The target is an HNH nuclease domain-containing protein, or possibly one domain of it.

Target sequence: MEIWRVVTSNNNYLVSNLGKIRHKKKKKALVPVYDKDGYQTVKLYRNGKYKTVKVHRIVAFEFCKGYDETKEVDHINRIRNDNRAVNLQWLTHAQNNARKAEHGK

Starting binder sequence: EDEDNPKSDAGLARMLRLKADRAKAAGEPTDRSTLRHQMAWLMRMAGLDPKKNSGRRDRLVDALLASQ

Here is the predicted structure of the unmutated complex.
Amino acid sequence: MEIWRVVTSNNNYLVSNLGKIRHKKKKKALVPVYDKDGYQTVKLYRNGKYKTVKVHRIVAFEFCKGYDETKEVDHINRIRNDNRAVNLQWLTHAQNNARKAEHGK
Amino acid sequence: EDEDNPKSDAGLARMLRLKADRAKAAGEPTDRSTLRHQMAWLMRMAGLDPKKNSGRRDRLVDALLASQ
């Protein structure tokens, strides 16, 4: 079931647990742009300026427990555009590096 | 002063309160350590360095805890 929460840092936008972001006054979700590493990004408007944000970080902050300033978001199935909250977790740098070594050798 | 200004104490407090209210409704932690980390996120998203604003972070977190 899709759940929507206000993006805490920018209350003009909502984010879903399925990885969609939309403006609160619009019905359609923003169309993400991929960065060079394959991560989805969107531009959020606030105070006359656009700020590019990574979708997985917004989803993880609003839906995943365990945020810590020192942690990174990990895609559990290793698919970088699969930003469903159930596929995201906050890991330390060491944990993330260990997962990379386990998979990519 | 201005709750719509994400760099102001009022704006930061409003954003932290929203996050904390949502966490309480979901049965998630709202202890001091959790709120301090969440305030750091909110400060960074507003363009503030949490390390240079640590006194403000702690003051705002403690004010929220006291209001609960």

The complexes of target and binder are modeled, so all structures and binding outcomes here are predictions rather than measurements.

How does a mutant with K19R in the binder's first helix and W41Y in its second compare with the starting design?

Prediction: It scores below the start, which remains the working design. Arg19 keeps the contacts of Lys19, including a salt bridge to the target's Glu62, and also reaches Thr8. Binder Trp41 lies against the target's Arg57, Phe61 and Tyr67, whereas the smaller Tyr41 misses Arg57. That reduced coverage may be the cost, though the two mutations cannot be separated.

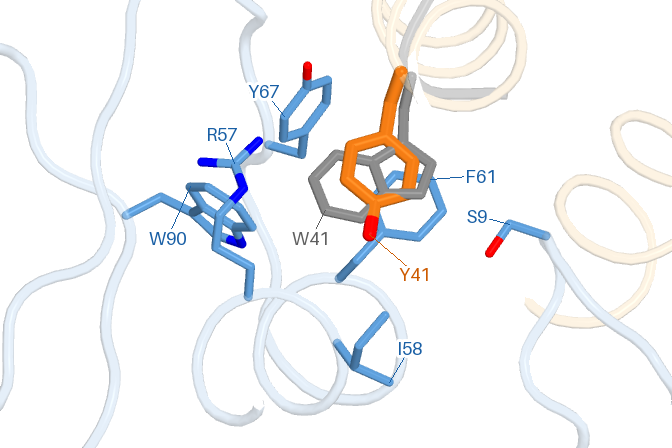
W41Y near target Arg57, Phe61 and Tyr67, with the old side chain gray, the new one orange and target residues blue. Throughout, dashed lines are the polar contacts of just the one model drawn; the discussion ignores those that don't recur across predictions.

What happens with M15I in the first helix and M45T in the second?

Prediction: The calculation strongly disfavors this mutant, and finds no reliable placement for it. In the working design, Met15 rests on target Thr8 and Ser9, and Met45 on Ser9 and Lys51. Isoleucine and threonine are shorter and branch near the backbone, so they may lack methionine's flexible reach.

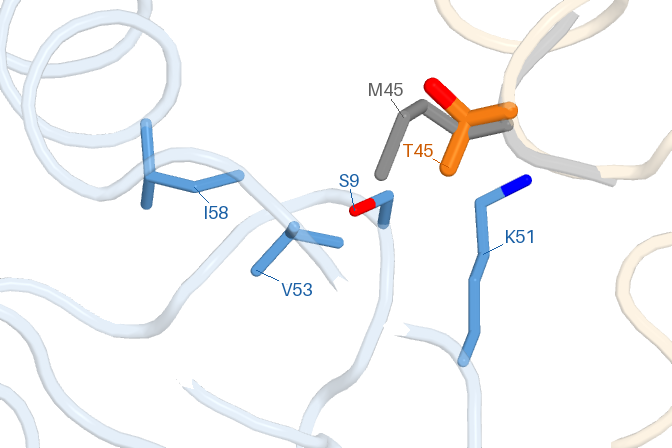
M45T overlaid on the earlier pose, near target Ser9, Lys51 and Val53.

What does H37R, in the second helix, do on its own?

Prediction: The mutant is predicted to bind far more weakly, and its position on the target becomes uncertain. His37 nestles against the target loop of Tyr67, Asp68 and Glu69, hydrogen bonding to Asp68 and the backbone of Glu69. Arginine might seem a natural partner for these acidic residues, but the site appears to need histidine's compact shape and bonding geometry more than a positive charge.

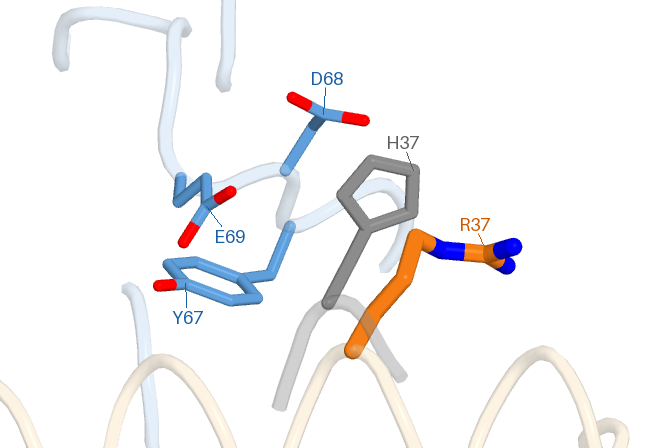
H37R beside target Tyr67, Asp68 and Glu69.

How does the binder fare with a mutation in each of those helices, M15N and W41S?

Prediction: It scores far below the working design, with no dependable bound arrangement. Serine cannot span the target's Arg57, Phe61 and Tyr67 as Trp41 does, and asparagine puts a short polar group where Met15 meets Thr8 and Ser9. Both changes remove nonpolar surface, a plausible cause.

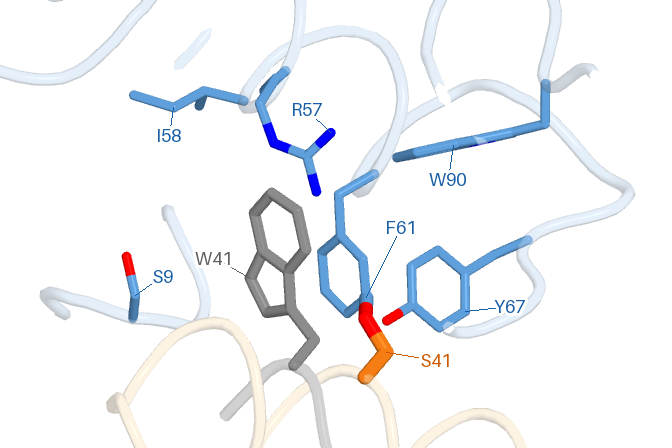
W41S with target Arg57, Phe61 and Tyr67.

What follows from R22F in the first helix together with E28K in the loop after it?

Prediction: This mutant is heavily disfavored, and the model cannot settle on a complex. Binder Arg22 hydrogen bonds to target Thr8 and the Val6 backbone and forms a salt bridge with Glu62, none of which a phenyl ring can do. Binder Glu28 lies against target Lys65, so reversing its charge may add repulsion.

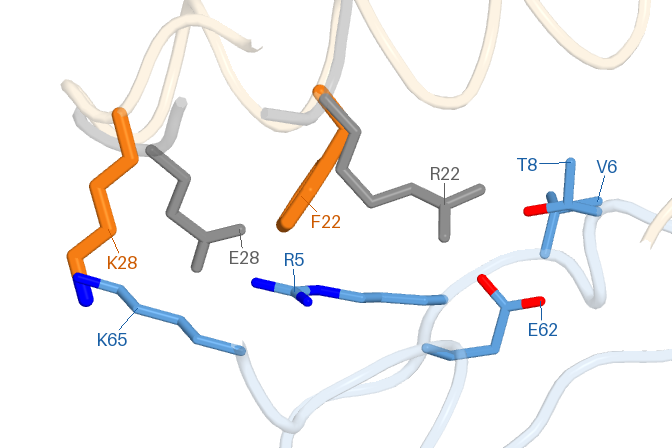
R22F and E28K overlaid on the earlier pose, near target Val6, Thr8, Glu62 and Lys65.

Where does a mutant carrying H37D and W41S, one helical turn apart, stand?

Prediction: Binding is predicted to be much weaker, with no trustworthy pose. Aspartate would bring a negative charge to the target's Asp68 and Glu69, where His37 makes hydrogen bonds, and serine again removes the broad ring of Trp41. Since both mutants containing W41S fall steeply, the aspartate's share is unknown.

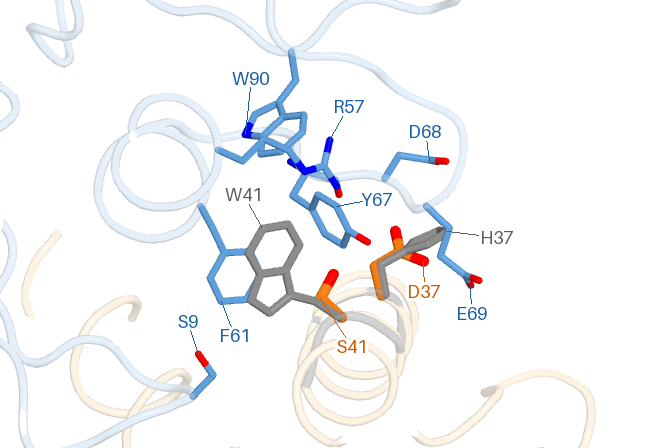
H37D and W41S overlaid on the earlier pose, near target Phe61, Tyr67, Asp68 and Glu69.

What is the effect of R57L, in the binder's third helix?

Prediction: The mutant scores below the working design. The binder's Arg57 forms a salt bridge with target Glu69, while leucine makes no lasting contact, and binder Ala40 loses touch with Glu69 too. The charge pair probably helps hold this target loop against the binder.

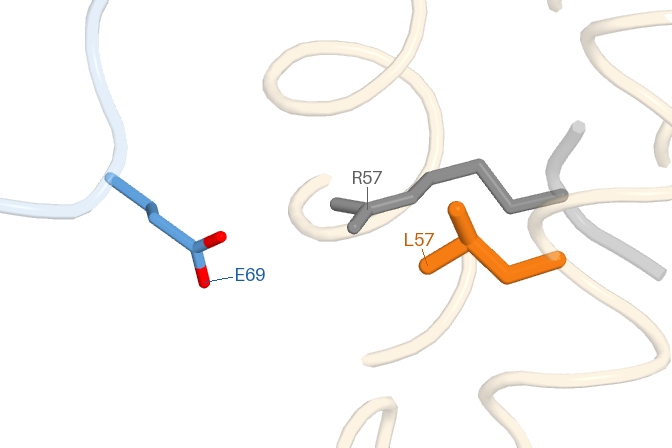
R57L with target Glu69.

How does P6L, in the binder's opening loop, fare alongside R57M?

Prediction: The calculation disfavors the pair by a wide margin and leaves the docking unresolved. Methionine cannot replace the salt bridge to target Glu69, and leucine removes the rigid Pro6 ring that leans on target Arg46. The drop exceeds that of R57L, so the loop mutation may contribute.

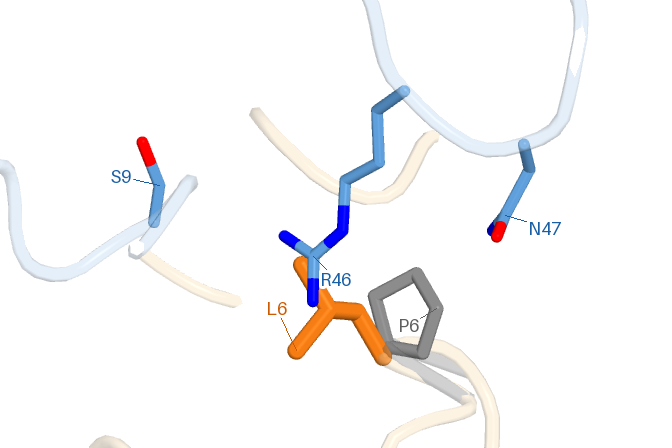
P6L overlaid on the earlier pose, near target Ser9, Arg46 and Asn47.

What comes of combining R22W in the first helix with A40D in the second?

Prediction: The result scores well below the working design and has no convincing placement. Tryptophan is bulky and cannot reproduce the polar links from Arg22 to target Val6, Thr8 and Glu62. Binder Ala40 sits against target Glu69, so an aspartate there would bring two negative charges together.

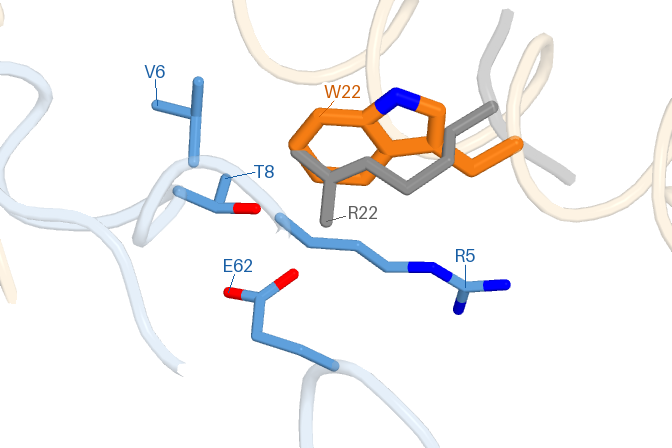
R22W among target Arg5, Val6, Thr8 and Glu62.

And what of A40L in the second helix with R57Q in the third?

Prediction: This mutant is predicted to bind much more weakly, and how it would sit is unclear. Both positions face target Glu69. Glutamine gives up the charge that pairs with it, and leucine may crowd a space that alanine fits.

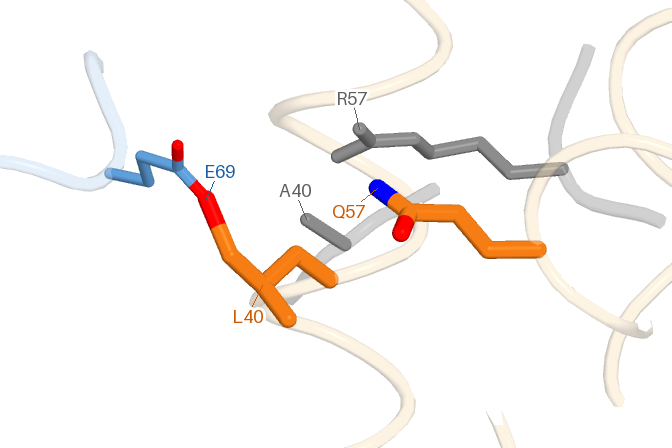
A40L and R57Q with target Glu69.

How does the first helix respond to two leucines, K19L and R22L?

Prediction: The mutant is strongly disfavored, with no well-defined complex. Lys19 and Arg22 both form salt bridges with target Glu62, and they hydrogen bond to the backbones of target Phe61 and Val6, respectively. Leucine side chains can do neither, which probably leaves this polar patch without partners.

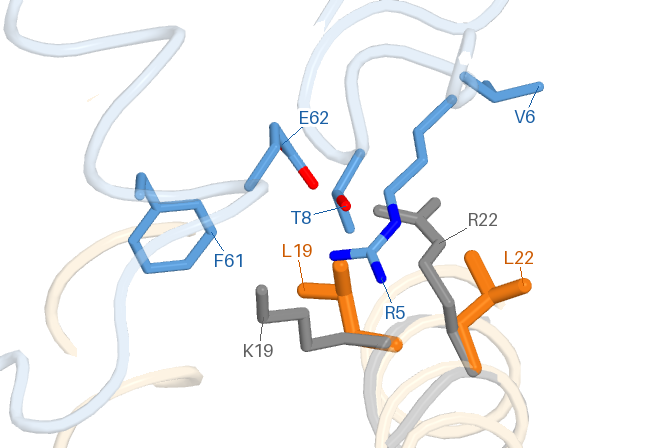
K19L and R22L overlaid on the earlier pose, near target Val6, Thr8, Phe61 and Glu62.

What does the single mutation L42N do in the second helix?

Prediction: It scores far below the working design, and the binder no longer docks with any certainty. Leu42 presses against target Thr8 and Ser9. Although both carry hydroxyl groups, the similarly sized but polar asparagine is no substitute, suggesting that this spot needs nonpolar packing.

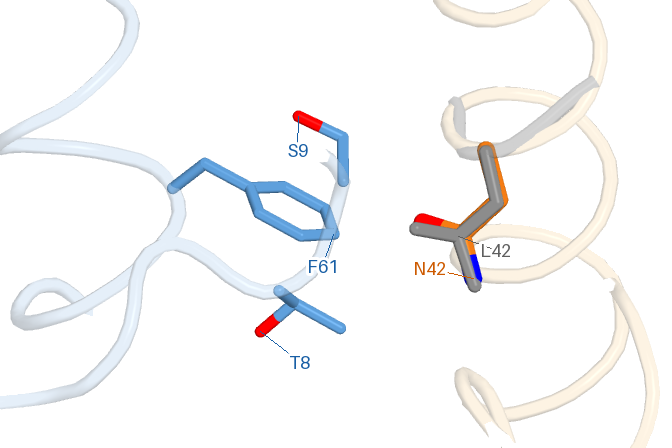
L42N overlaid on the earlier pose, near target Thr8, Ser9 and Phe61.

What about E3F, close to the binder's amino terminus?

Prediction: The mutant scores above the start and becomes the working design. It trades an acidic side chain for an aromatic one in the opening loop. Neither Glu3 nor Phe3 touches the target consistently here, so the contacts do not explain the gain.

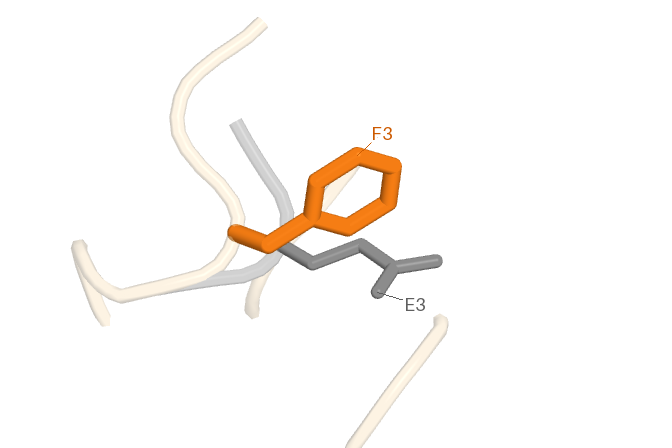
E3F, with no target residue close enough to be drawn.

How do P6T in the opening loop and R22H in the first helix change matters?

Prediction: The calculation favors this mutant, and both mutations join E3F in the working design. Thr6 rests on target Arg46 as proline does. His22 gives up arginine's links to target Val6, Thr8 and Glu62, and instead lies against Arg5 and hydrogen bonds to it.

Nearby, binder Lys19 picks up contact with Thr8 and regains its salt bridge to Glu62, binder Leu18 reaches Val6, and binder Arg14 is no longer close to the like-charged Arg46. Neither mutation can be credited alone, but position 22 evidently does not require arginine.

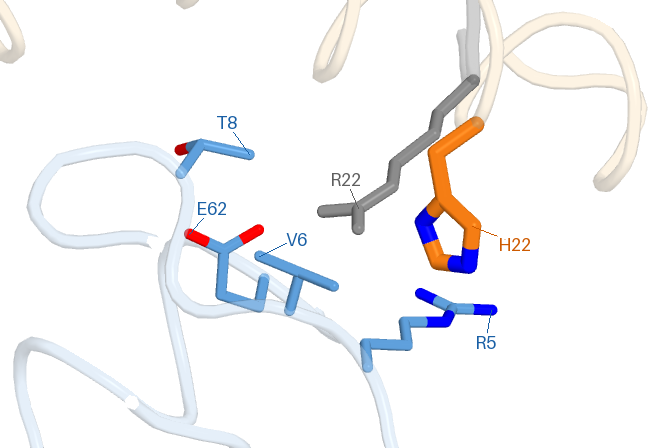
R22H among target Arg5, Val6, Thr8 and Glu62.

What happens when D4W in the opening loop accompanies W41T in the second helix?

Prediction: Much weaker binding is predicted, and the pose is uncertain. Binder Asp4 hydrogen bonds to target Asn47 through its own backbone, which tryptophan could in principle still do. Threonine, however, cannot cover the target's Arg57, Phe61 and Tyr67, making the loss of Trp41 the likelier cause.

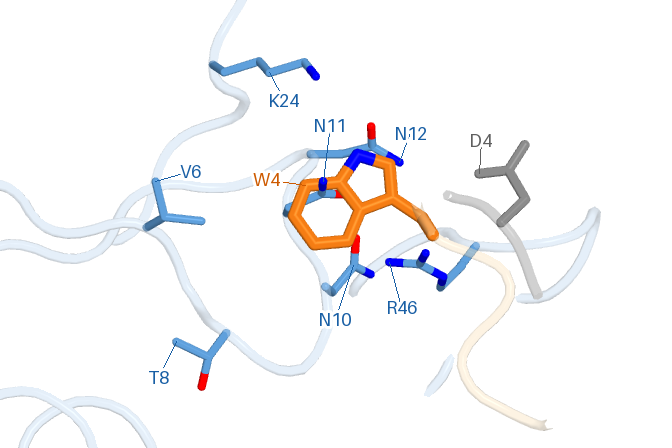
D4W overlaid on the earlier pose, near target Asn11, Lys24 and Arg46.

How does a mutant fare with T6P, which restores the loop's proline, and Q38W in the second helix?

Prediction: It is predicted to bind more tightly and becomes the working design, retaining Phe3 and His22. Pro6 touches target Asn47 as well as Arg46. Trp38 meets target Phe61 as glutamine does, but offers it a broad aromatic face. Either could account for the gain, which comes even though binder Leu18 loses contact with Val6.

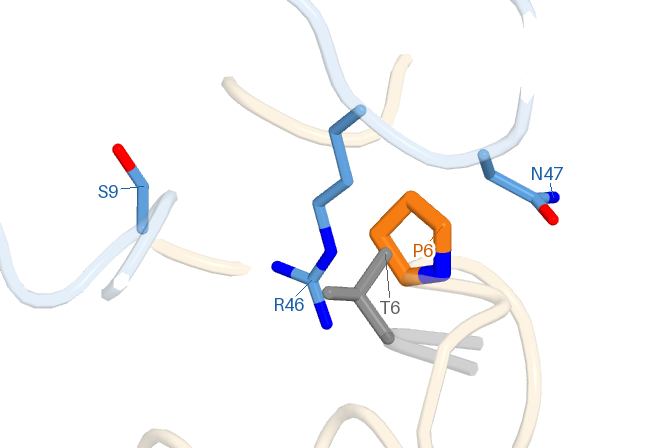
T6P beside target Ser9, Arg46 and Asn47.

What is the outcome of K19Y in the first helix with W41F in the second?

Prediction: The mutant scores far below the working design, without a credible bound position. Tyrosine cannot form the salt bridge from Lys19 to target Glu62. Phenylalanine stays aromatic but is smaller than Trp41, and may cover less of the target's Arg57, Phe61 and Tyr67, as Tyr41 does in the first mutant.

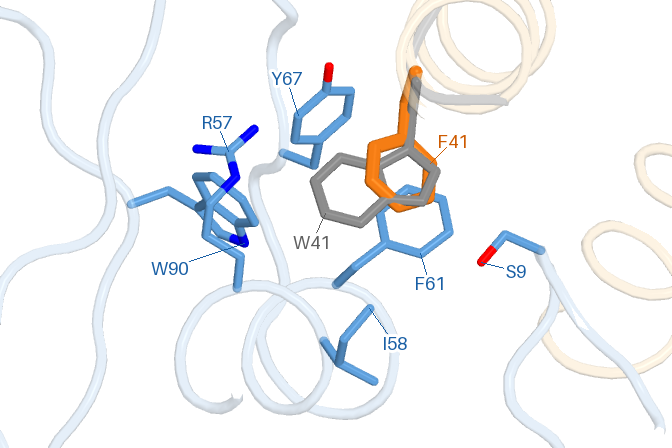
W41F overlaid on the earlier pose, near target Arg57, Phe61 and Tyr67.

How do M15K and K19R, on neighboring turns of the first helix, perform?

Prediction: The calculation disfavors them, and the working design stands. Lys15 keeps methionine's contact with target Ser9 and adds Thr8, but brings a positive charge near Arg46. Arg19 still bonds to the Phe61 backbone, yet loses the Glu62 salt bridge and approaches target Arg5. Repulsion from these two target arginines is a reasonable explanation.

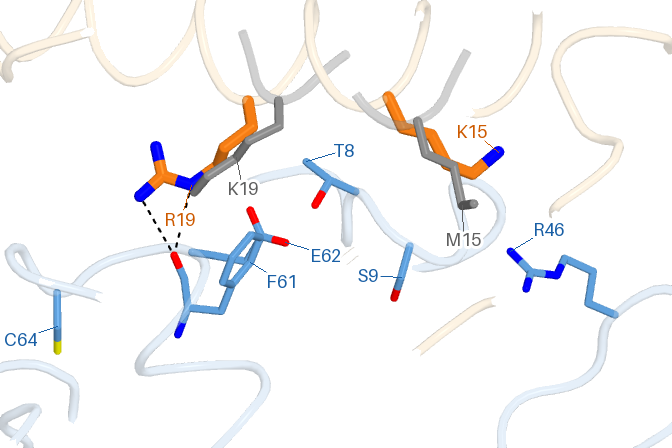
M15K and K19R with target Thr8, Ser9, Arg46, Phe61 and Glu62.

What results from D4Q in the opening loop and L18I in the first helix?

Prediction: The mutant scores about level with the working design and is not carried forward. The backbone hydrogen bond from Asp4 to target Arg46 gives way to glancing contacts with Arg46 and Asn47. Ile18 only brushes target Asn11, whereas Leu18 rests on Thr8. The original contacts therefore seem to matter little.

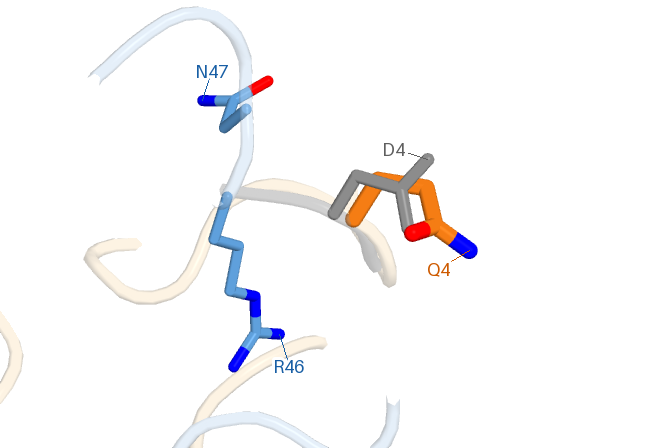
D4Q near target Arg46 and Asn47.

The best design overall carries E3F, R22H and Q38W. It scores far above the start, and its interface is modeled with confidence.

Final binder sequence: EDFDNPKSDAGLARMLRLKADHAKAAGEPTDRSTLRHWMAWLMRMAGLDPKKNSGRRDRLVDALLASQ

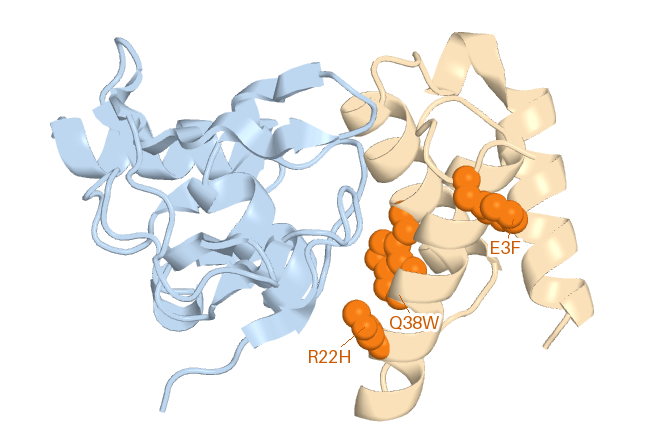
The whole final complex, with the target pale blue, the binder pale orange and side chains that differ from the start as orange spheres.

Against this target, the predictions favor broad aromatic side chains around its Phe61: binder Trp41, which also spans the target's Arg57 and Tyr67, and probably Trp38. Every mutant with a smaller residue at 41 scores lower, though each carries a second mutation. The target's Thr8 and Ser9 call for nonpolar packing, most clearly from binder Leu42, with support from Met15 and Met45.

The target's acidic residues favor specific partners: binder His37 for the loop containing Asp68 and Glu69, binder Arg57 for Glu69, and Lys19 for Glu62. A small residue such as alanine appears to suit binder position 40. Position 22 accepts arginine or histidine, although His22 makes no steady target contact in the final model. Phenylalanine is favored at binder position 3, whose backbone hydrogen bonds to target Arg46 in that model, while positions 4 and 18 seem tolerant of modest changes.

The predictions argue against arginine at binder position 37, asparagine at 42 and losing the positive charge at 57. With less certainty, since the evidence comes from paired mutations, they also disfavor hydrophobic replacements at 19 and 22, acidic side chains facing the target's Asp68 and Glu69, and positive charge brought close to its Arg5, Arg46 or Lys65.